Engineer: The target is ThiQ, the thiamine import ATP-binding protein of Enterobacteriaceae.

Target sequence: MLKLIDIKYRHANTIFNFSFTAKKGEKIIVIGPSGSGKTTLLNLISGFFQPIQGKIFINNYDYTKIYSNQRPVSMLFQENNLFMHLTVYENIGLALNSRLKLNDLEKKKIKKIAEKMKIIDLMQFFPYQLSGGQQQRVALSRCLLQKRPVLLLDEPFSSLDFFLRQEIIKLIDTICNEYNITLLNITHHLDDFKNLSLRSILIDKGKIVFDGLINQAIKKFENFYK

Starting minibinder: NEEEEEERRFVLFHADDFIDQALKSKNPEQTLRQFMYDLGINDPGFEERVEKIAKEVEKNKKGKDSESNKKKVRKLLIEILDPHFKKERR

Structure prediction before any mutation:
Amino acid sequence: MLKLIDIKYRHANTIFNFSFTAKKGEKIIVIGPSGSGKTTLLNLISGFFQPIQGKIFINNYDYTKIYSNQRPVSMLFQENNLFMHLTVYENIGLALNSRLKLNDLEKKKIKKIAEKMKIIDLMQFFPYQLSGGQQQRVALSRCLLQKRPVLLLDEPFSSLDFFLRQEIIKLIDTICNEYNITLLNITHHLDDFKNLSLRSILIDKGKIVFDGLINQAIKKFENFYK
Amino acid sequence: NEEEEEERRFVLFHADDFIDQALKSKNPEQTLRQFMYDLGINDPGFEERVEKIAKEVEKNKKGKDSESNKKKVRKLLIEILDPHFKKERR
């Protein structure tokens, strides 16, 4: 359960206003024009930005004034998600211990997520030895291993072709269902989600201007913004 | 102490990769947030330190002497993230 109540935030000459509720395990596709406030919304939820007013609740607890590193939120950005001097194993292991002092249980958890993400055979490689799609699976493995109740994705797969994106989207869907993770996913690849029965929010000029089924959100976006 | 020195070496070990990625990033502030978050940096001033470093990264993207600019950003990162340095600078 993620709830934003009358959130207001100001940056430069733009005022952002957000109010919405996401049920536990709900998956929401966030769309809108460039500069509309999509990333600002995610930064407010993660705690990187502090609102001027309003409240942010996660699982009925008020996180509004809690620092980002203490929020039960994982966030994955579009680019530069891996430490190039660490192996795949070590990159994933950061999710459990930032100093990589891992016990046997933690090592098993790393192997388990690597199997689920179909990268178990890559564990000894460095990120520069991987394709873009393999790198994204490693980064996502790290985020999903944390099993935090909220996962925020900011255009995570924009550099991948359609078939690779579809494969990774299916893996995310499966794991989020298994862990009952509430997902917000910013994307500009609208074709990835056509004909799905998913909720979408359309953001424009710092406000949510539509909240409903994704096909309706896509039609509204394409007819209005081309 | 020994724990603080180990943390300092850990941060320094990752610093150049962190700076290189931020300098190449389309969104350096978000790259820095992810990096510092992944290292488990829990300081209450974390968000303010990310903003300060990101401003320095933005200035250095337009500089023609990238190695000198990297050194400046590296020094700032070490000063902001070094627990021993913060205690001396109260």

Analyst: Every structure and outcome here reflects a computed prediction of the interface, not a lab measurement.

Engineer: Does R9→K give the binder better predicted affinity than the starting design has?

Analyst: No, about equal. Neither side chain makes steady target contact from this spot in helix 1. Binder T31 gains a hydrogen bond to target E79, but the start remains the baseline.

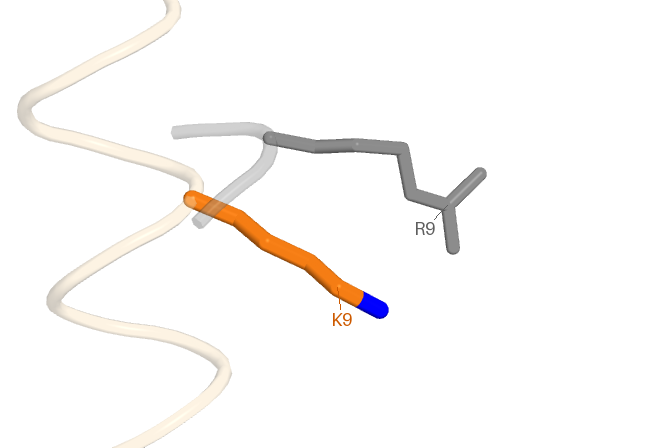
R9→K, with no target residue near enough to draw; close-ups show old side chains gray, new ones orange and target residues blue. Only one of the repeated predictions is pictured each time, with dashes for its possible hydrogen bonds; the text counts only contacts that most of the models share.

Engineer: Is predicted binding worse or better with D38→I?

Analyst: Better, so this becomes the baseline. In helix 2, aspartate lies against target F83 and forms a salt bridge with target R142. Isoleucine packs against both, which suggests that nonpolar contact suits this site more than the charge pair does.

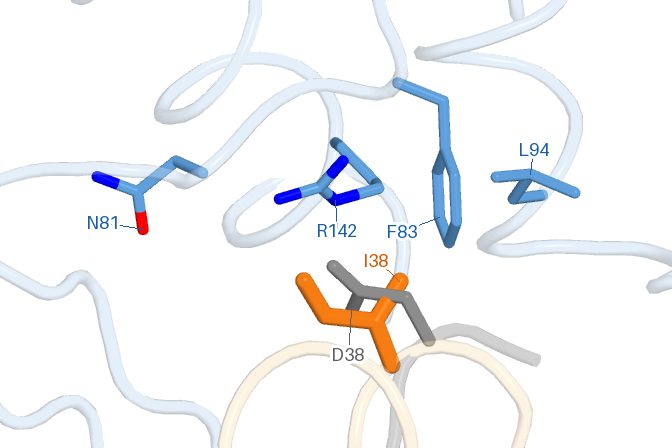
D38→I with target N81, F83, L94 and R142.

Engineer: With E3→Q + E6→D + F18→Y, is the binder expected to hold on any differently?

Analyst: Yes, its hold weakens. In helix 1, the shorter D6 loses the salt bridges to target R99 and K101. Binder Y18 still meets target F83, and position 3 has no steady contact either way. This variant alone cannot assign the blame.

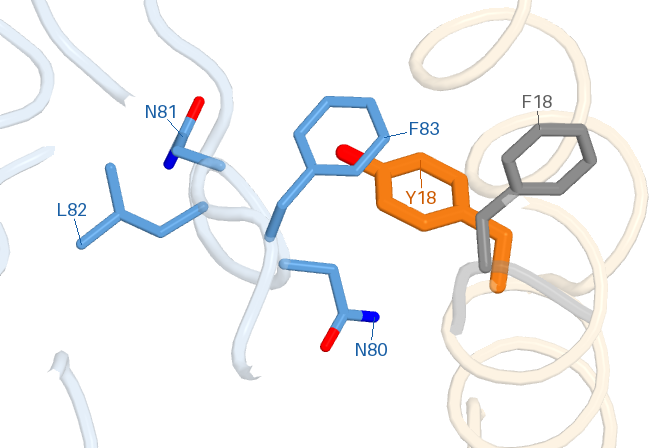
F18→Y with target N80, N81, L82 and F83.

Engineer: How does modelled binding shift, if at all, with L39→Y?

Analyst: It shifts downward. Tyrosine keeps this helix 2 position against target F83 and reaches target L94, but binder H14, D17 and P44 lose packing. The larger ring may unsettle the fit.

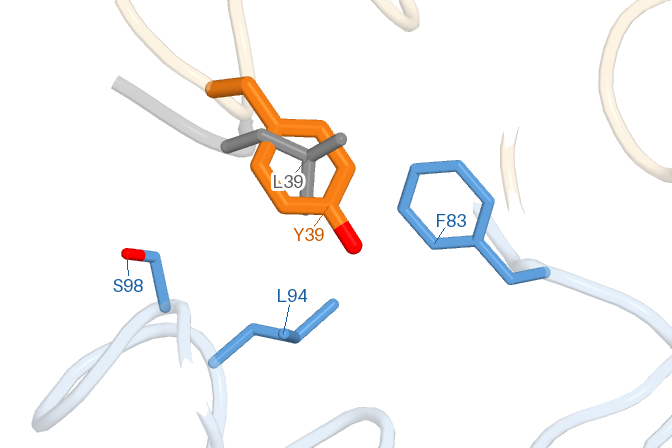
L39→Y with target F83, L94 and S98.

Engineer: Does F13→M + H14→E + D17→M give better predicted affinity than the baseline?

Analyst: No, about equal, so the baseline stands. In helix 1, M13 loses target H85, while E14 and M17 touch only that histidine, giving up their other partners, including target F83. New contacts from binder Q21 to target M84 may compensate.

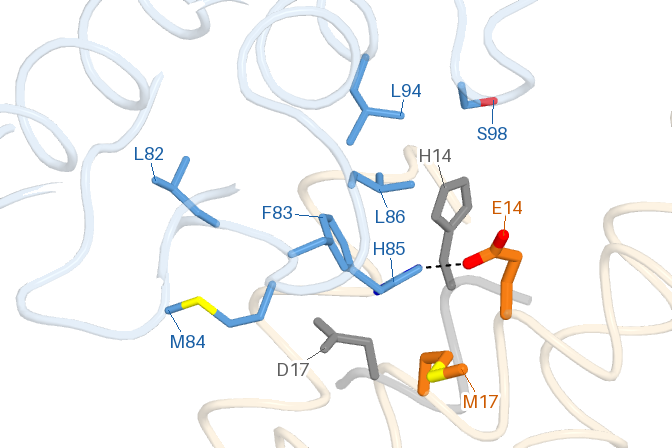
H14→E + D17→M with target F83, M84, H85 and L86.

Engineer: Is computed binding worse or better with E3→Y + F10→L + D43→H?

Analyst: Worse. In helix 1, L10 keeps target S98 but loses target R99, and position 3 still has no steady partner. Loop residue 43 gives up a faint contact with target Y67. No single substitution is isolated as the cause.

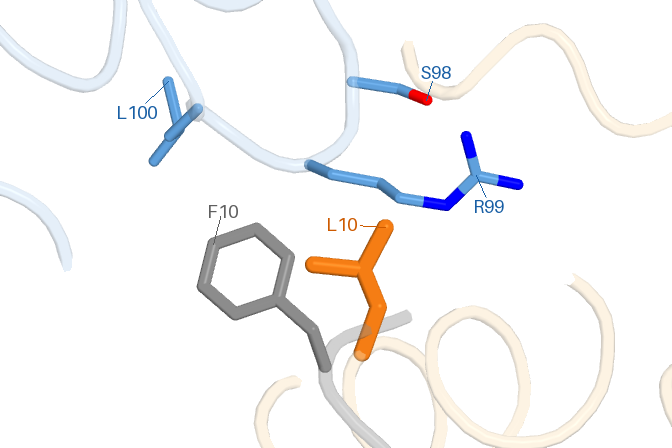
F10→L with target S98, R99 and L100.

Engineer: If we swap in Y37→F + E47→H, does the predicted hold change?

Analyst: Not really. Without its hydroxyl, helix 2 residue 37 loses a hydrogen bond to the target's V73 backbone. It also leaves target F77 but stays against F48 and S68. In helix 3, residue 47 loses only glancing contacts. The hydroxyl appears dispensable.

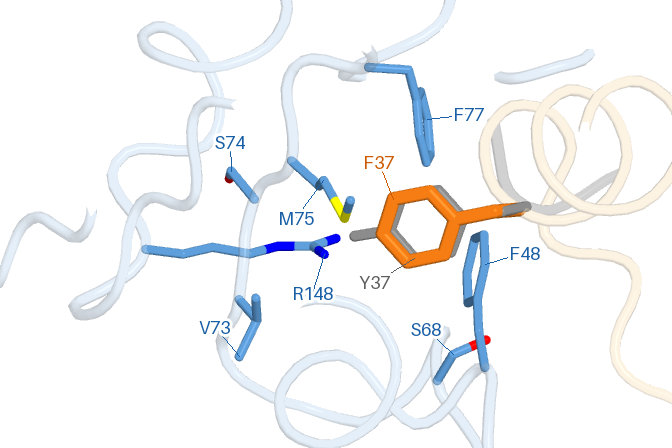
Y37→F with target F48, S68, V73 and F77.

Engineer: Can you tell me how predicted binding shifts with F10→E?

Analyst: It doesn't shift, so F10 stays. The ring rests on target S98 and R99, whereas glutamate hydrogen-bonds to the serine and forms a salt bridge with the arginine, apparently an even trade.

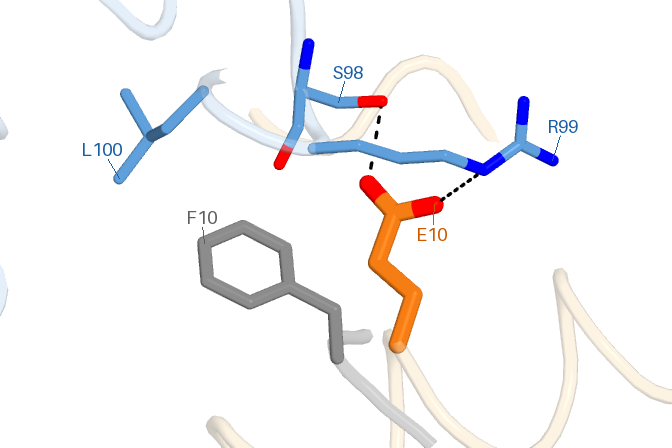
F10→E with target S98, R99 and L100.

Engineer: Does D43→Q improve the expected affinity?

Analyst: No, it is about equal. This loop aspartate only grazes target Y67 and glutamine finds no steady partner, so little seems to be at stake.

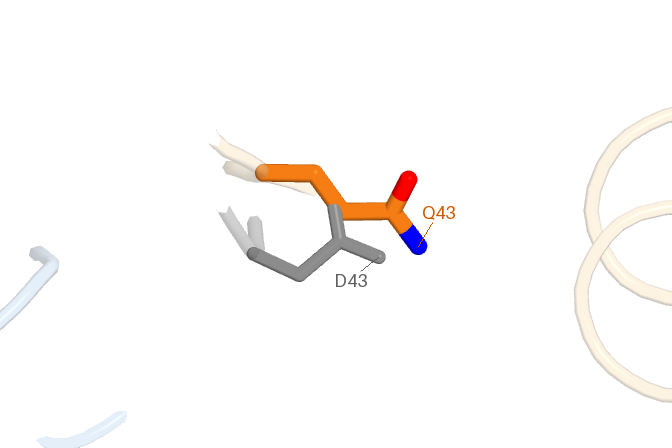
D43→Q, with no target residue near enough to draw.

Engineer: Is modelled binding worse or better with H14→L + L39→V?

Analyst: Neither; it is unchanged. Binder L14 loses histidine's contacts with target H85 and L86, but both new side chains still touch target F83. Keeping nonpolar groups against that ring may be enough.

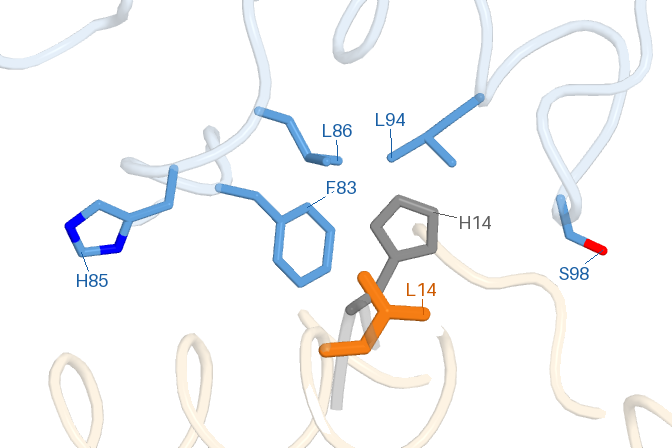
H14→L with target F83, H85 and L86.

Engineer: With F10→Q + Q21→E + L39→N, is the binder predicted to hold on differently?

Analyst: Yes, far more poorly. No reliable bound arrangement emerges, so the new contacts are unknown. Glutamate cannot donate the hydrogen bond that Q21 in helix 1 probably gives the target's L82 backbone, and N39 puts a polar group where leucine meets target F83. Either could contribute, as could removing the binder's F10 ring.

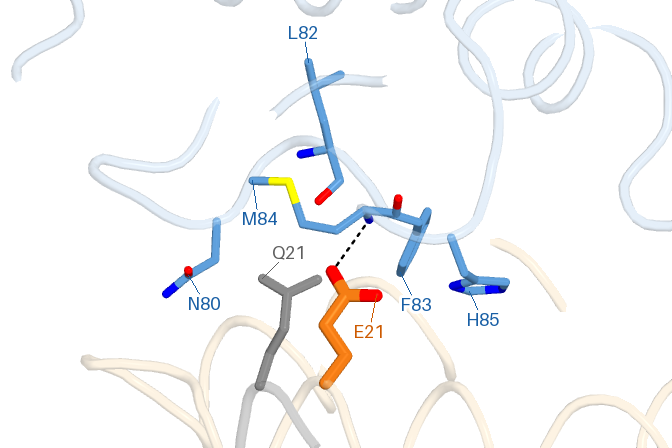
Q21→E with target N80, L82, F83 and M84.

Engineer: How does computed binding shift, if at all, with E3→S + Q34→Y?

Analyst: It stays level. In helix 2, Y34 trades hydrogen bonds to the target's E79 and N80 backbone for bonds to its M75 backbone and R142, and packs more widely. Losses elsewhere, including binder H14 against target F83, may offset that. Binder S3 has no steady contact.

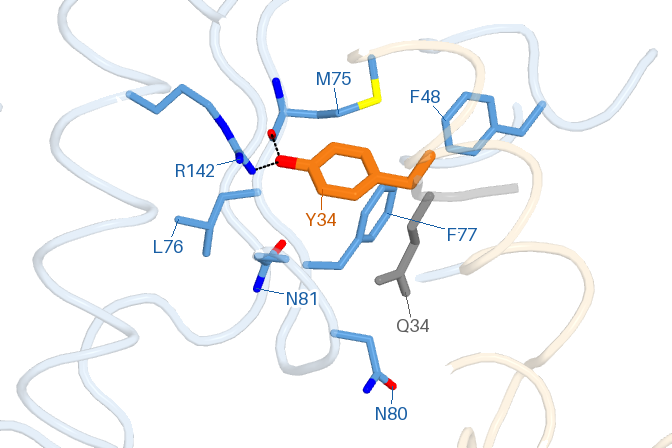
Q34→Y with target F48, M75, F77, N81 and R142.

Engineer: Does E6→D alone give better predicted affinity than the baseline?

Analyst: No, about equal. The salt bridges to target R99 and K101 disappear at no evident cost. That makes F18→Y a likelier cause of the earlier decline, though it is not isolated.

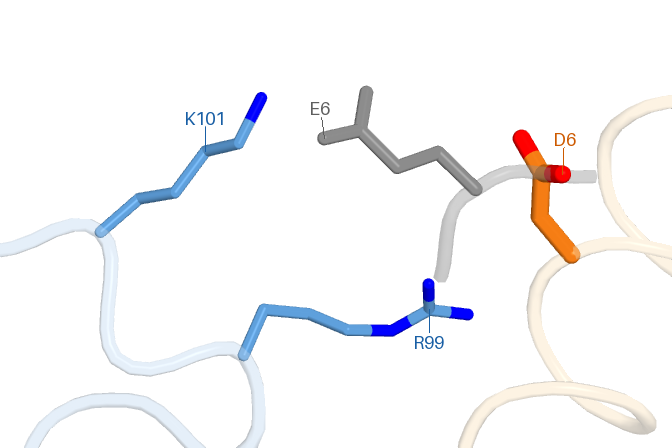
E6→D with target R99 and K101.

Engineer: Is expected binding worse or better with E7→Q + Q34→P + I38→V?

Analyst: Far worse, and the binder cannot be placed with confidence. In the baseline, E7 touches target R99, Q34 bonds to the target backbone, and I38 meets target F83 and R142. Proline plausibly distorts helix 2, but the other substitutions may share the blame.

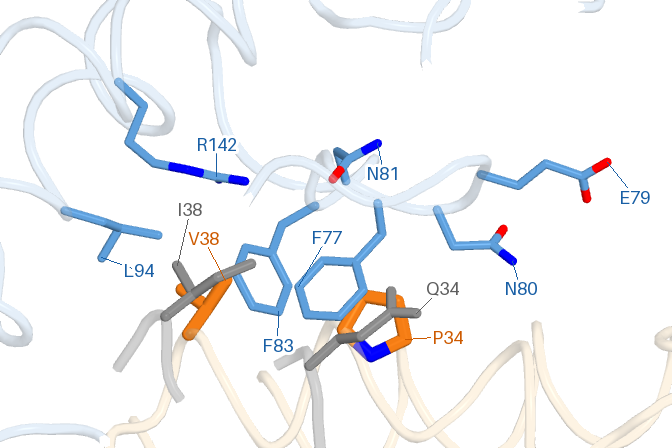
Q34→P + I38→V with target F77, E79, N80, F83 and R142.

Engineer: If we swap in F13→G + D17→W, does the modelled hold change?

Analyst: Yes, it holds on better, making this the baseline. G13 loses target H85, while W17 lies against target F83 and H85 without aspartate's bond to the target's M84 backbone. Those contacts don't explain the gain. New ones elsewhere, such as binder I38 with target N81 and binder L39 with target L94, may contribute.

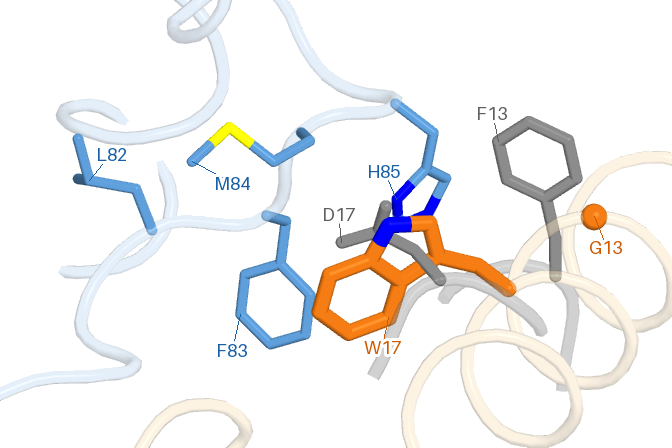
F13→G + D17→W with target L82, F83, M84 and H85.

Engineer: How does predicted binding shift with H14→Y + W17→D?

Analyst: It shifts upward, and both substitutions enter the baseline. Where H14 only brushes target H85 and L86, tyrosine packs against both and against target F83. The restored D17 hydrogen-bonds to target H85 and the M84 and H85 backbone. An aromatic ring with a polar neighbour seems to suit this target loop, though their contributions cannot be separated.

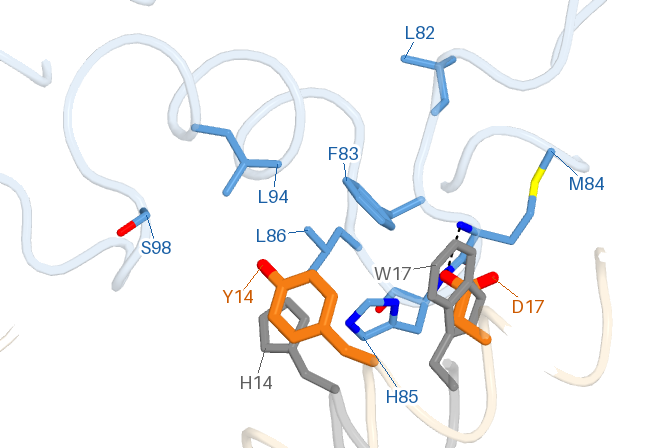
H14→Y + W17→D with target F83, M84, H85 and L86.

Engineer: Does F10→E + R33→M + F35→L give better computed affinity?

Analyst: Yes, and all are carried forward. E10 replaces packing on target R99 with a salt bridge. In helix 2, M33 keeps target F48, and L35 keeps target F83 while leaving N80 and L82. A close approach of like charges, binder R89 and target R99, also disappears. F10→E alone is neutral on an earlier baseline, so the gain may come from helix 2 or from the combination.

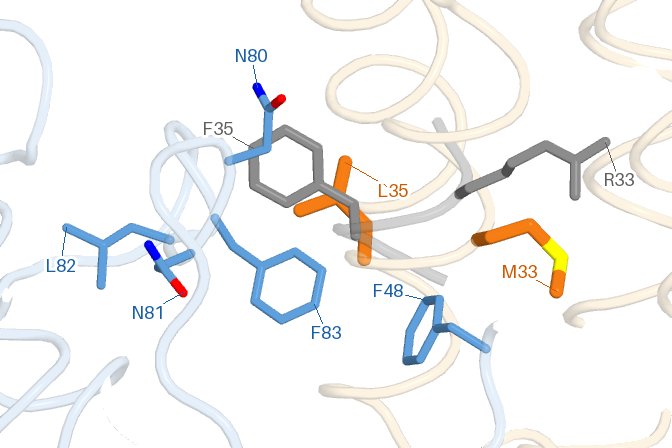
R33→M + F35→L with target F48, N80, L82 and F83.

Engineer: Is predicted binding worse or better with Q21→N + T31→N + R89→A?

Analyst: Worse. The shorter N21 touches target N80, losing the bond to the target's L82 backbone and the packing on its M84. In helix 2, N31 keeps a hydrogen bond to target N80 but no longer packs there. Loop residue 89 only grazes target R99 either way. Lost reach at 21 is a plausible but unproven cause.

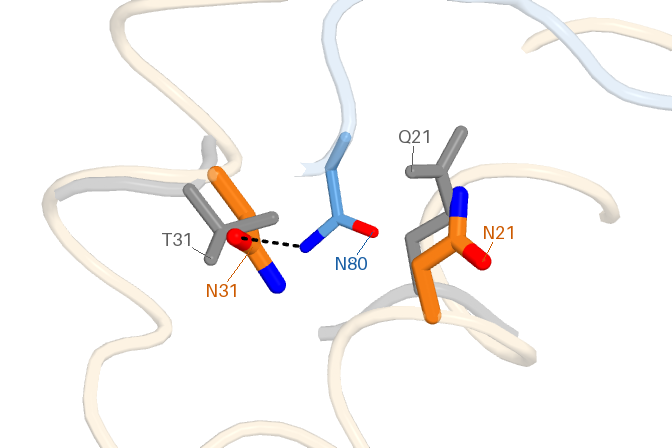
Q21→N + T31→N with target N80, the old binder laid onto the new pose.

Engineer: Which design comes out best overall?

Analyst: The one carrying F10→E + F13→G + H14→Y + R33→M + F35→L + D38→I. It is predicted to bind far better than the start, with a confidently modelled interface.

Final sequence: NEEEEEERREVLGYADDFIDQALKSKNPEQTLMQLMYILGINDPGFEERVEKIAKEVEKNKKGKDSESNKKKVRKLLIEILDPHFKKERR

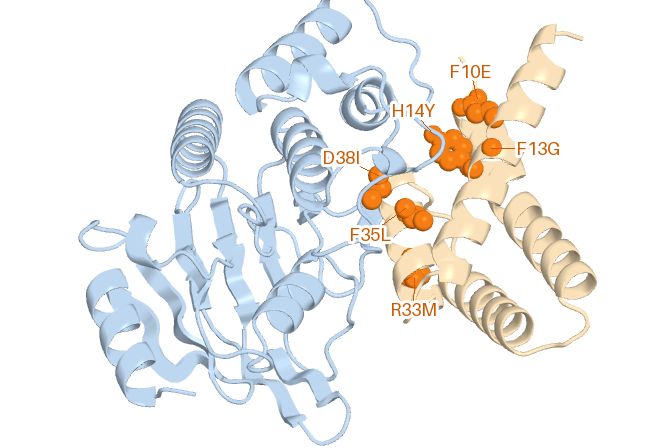
The whole final complex, target pale blue and binder pale orange, with side chains that differ from the start as orange spheres.

Engineer: What does this target want from a binder?

Analyst: The predictions favor nonpolar packing around target F83, supplied by binder Y14, F18, L35, I38 and L39. The clearest single lesson is isoleucine over aspartate at 38, even at the cost of a salt bridge. Binder M33, Q34 and an aromatic ring at 37 cover the patch around target F48 and F77.

They also favor polar side chains that reach the adjoining target loop: binder D17 to target M84 and H85, binder Q21 to the target's L82 backbone, and binder T31 to target N80. Beside target R99, binder position 10 accepts glutamate or phenylalanine.

They disfavor tyrosine at binder position 39. With less certainty, because these come only in combinations, they argue against proline at 34, asparagine at 39, tyrosine at 18, and glutamate or asparagine at 21.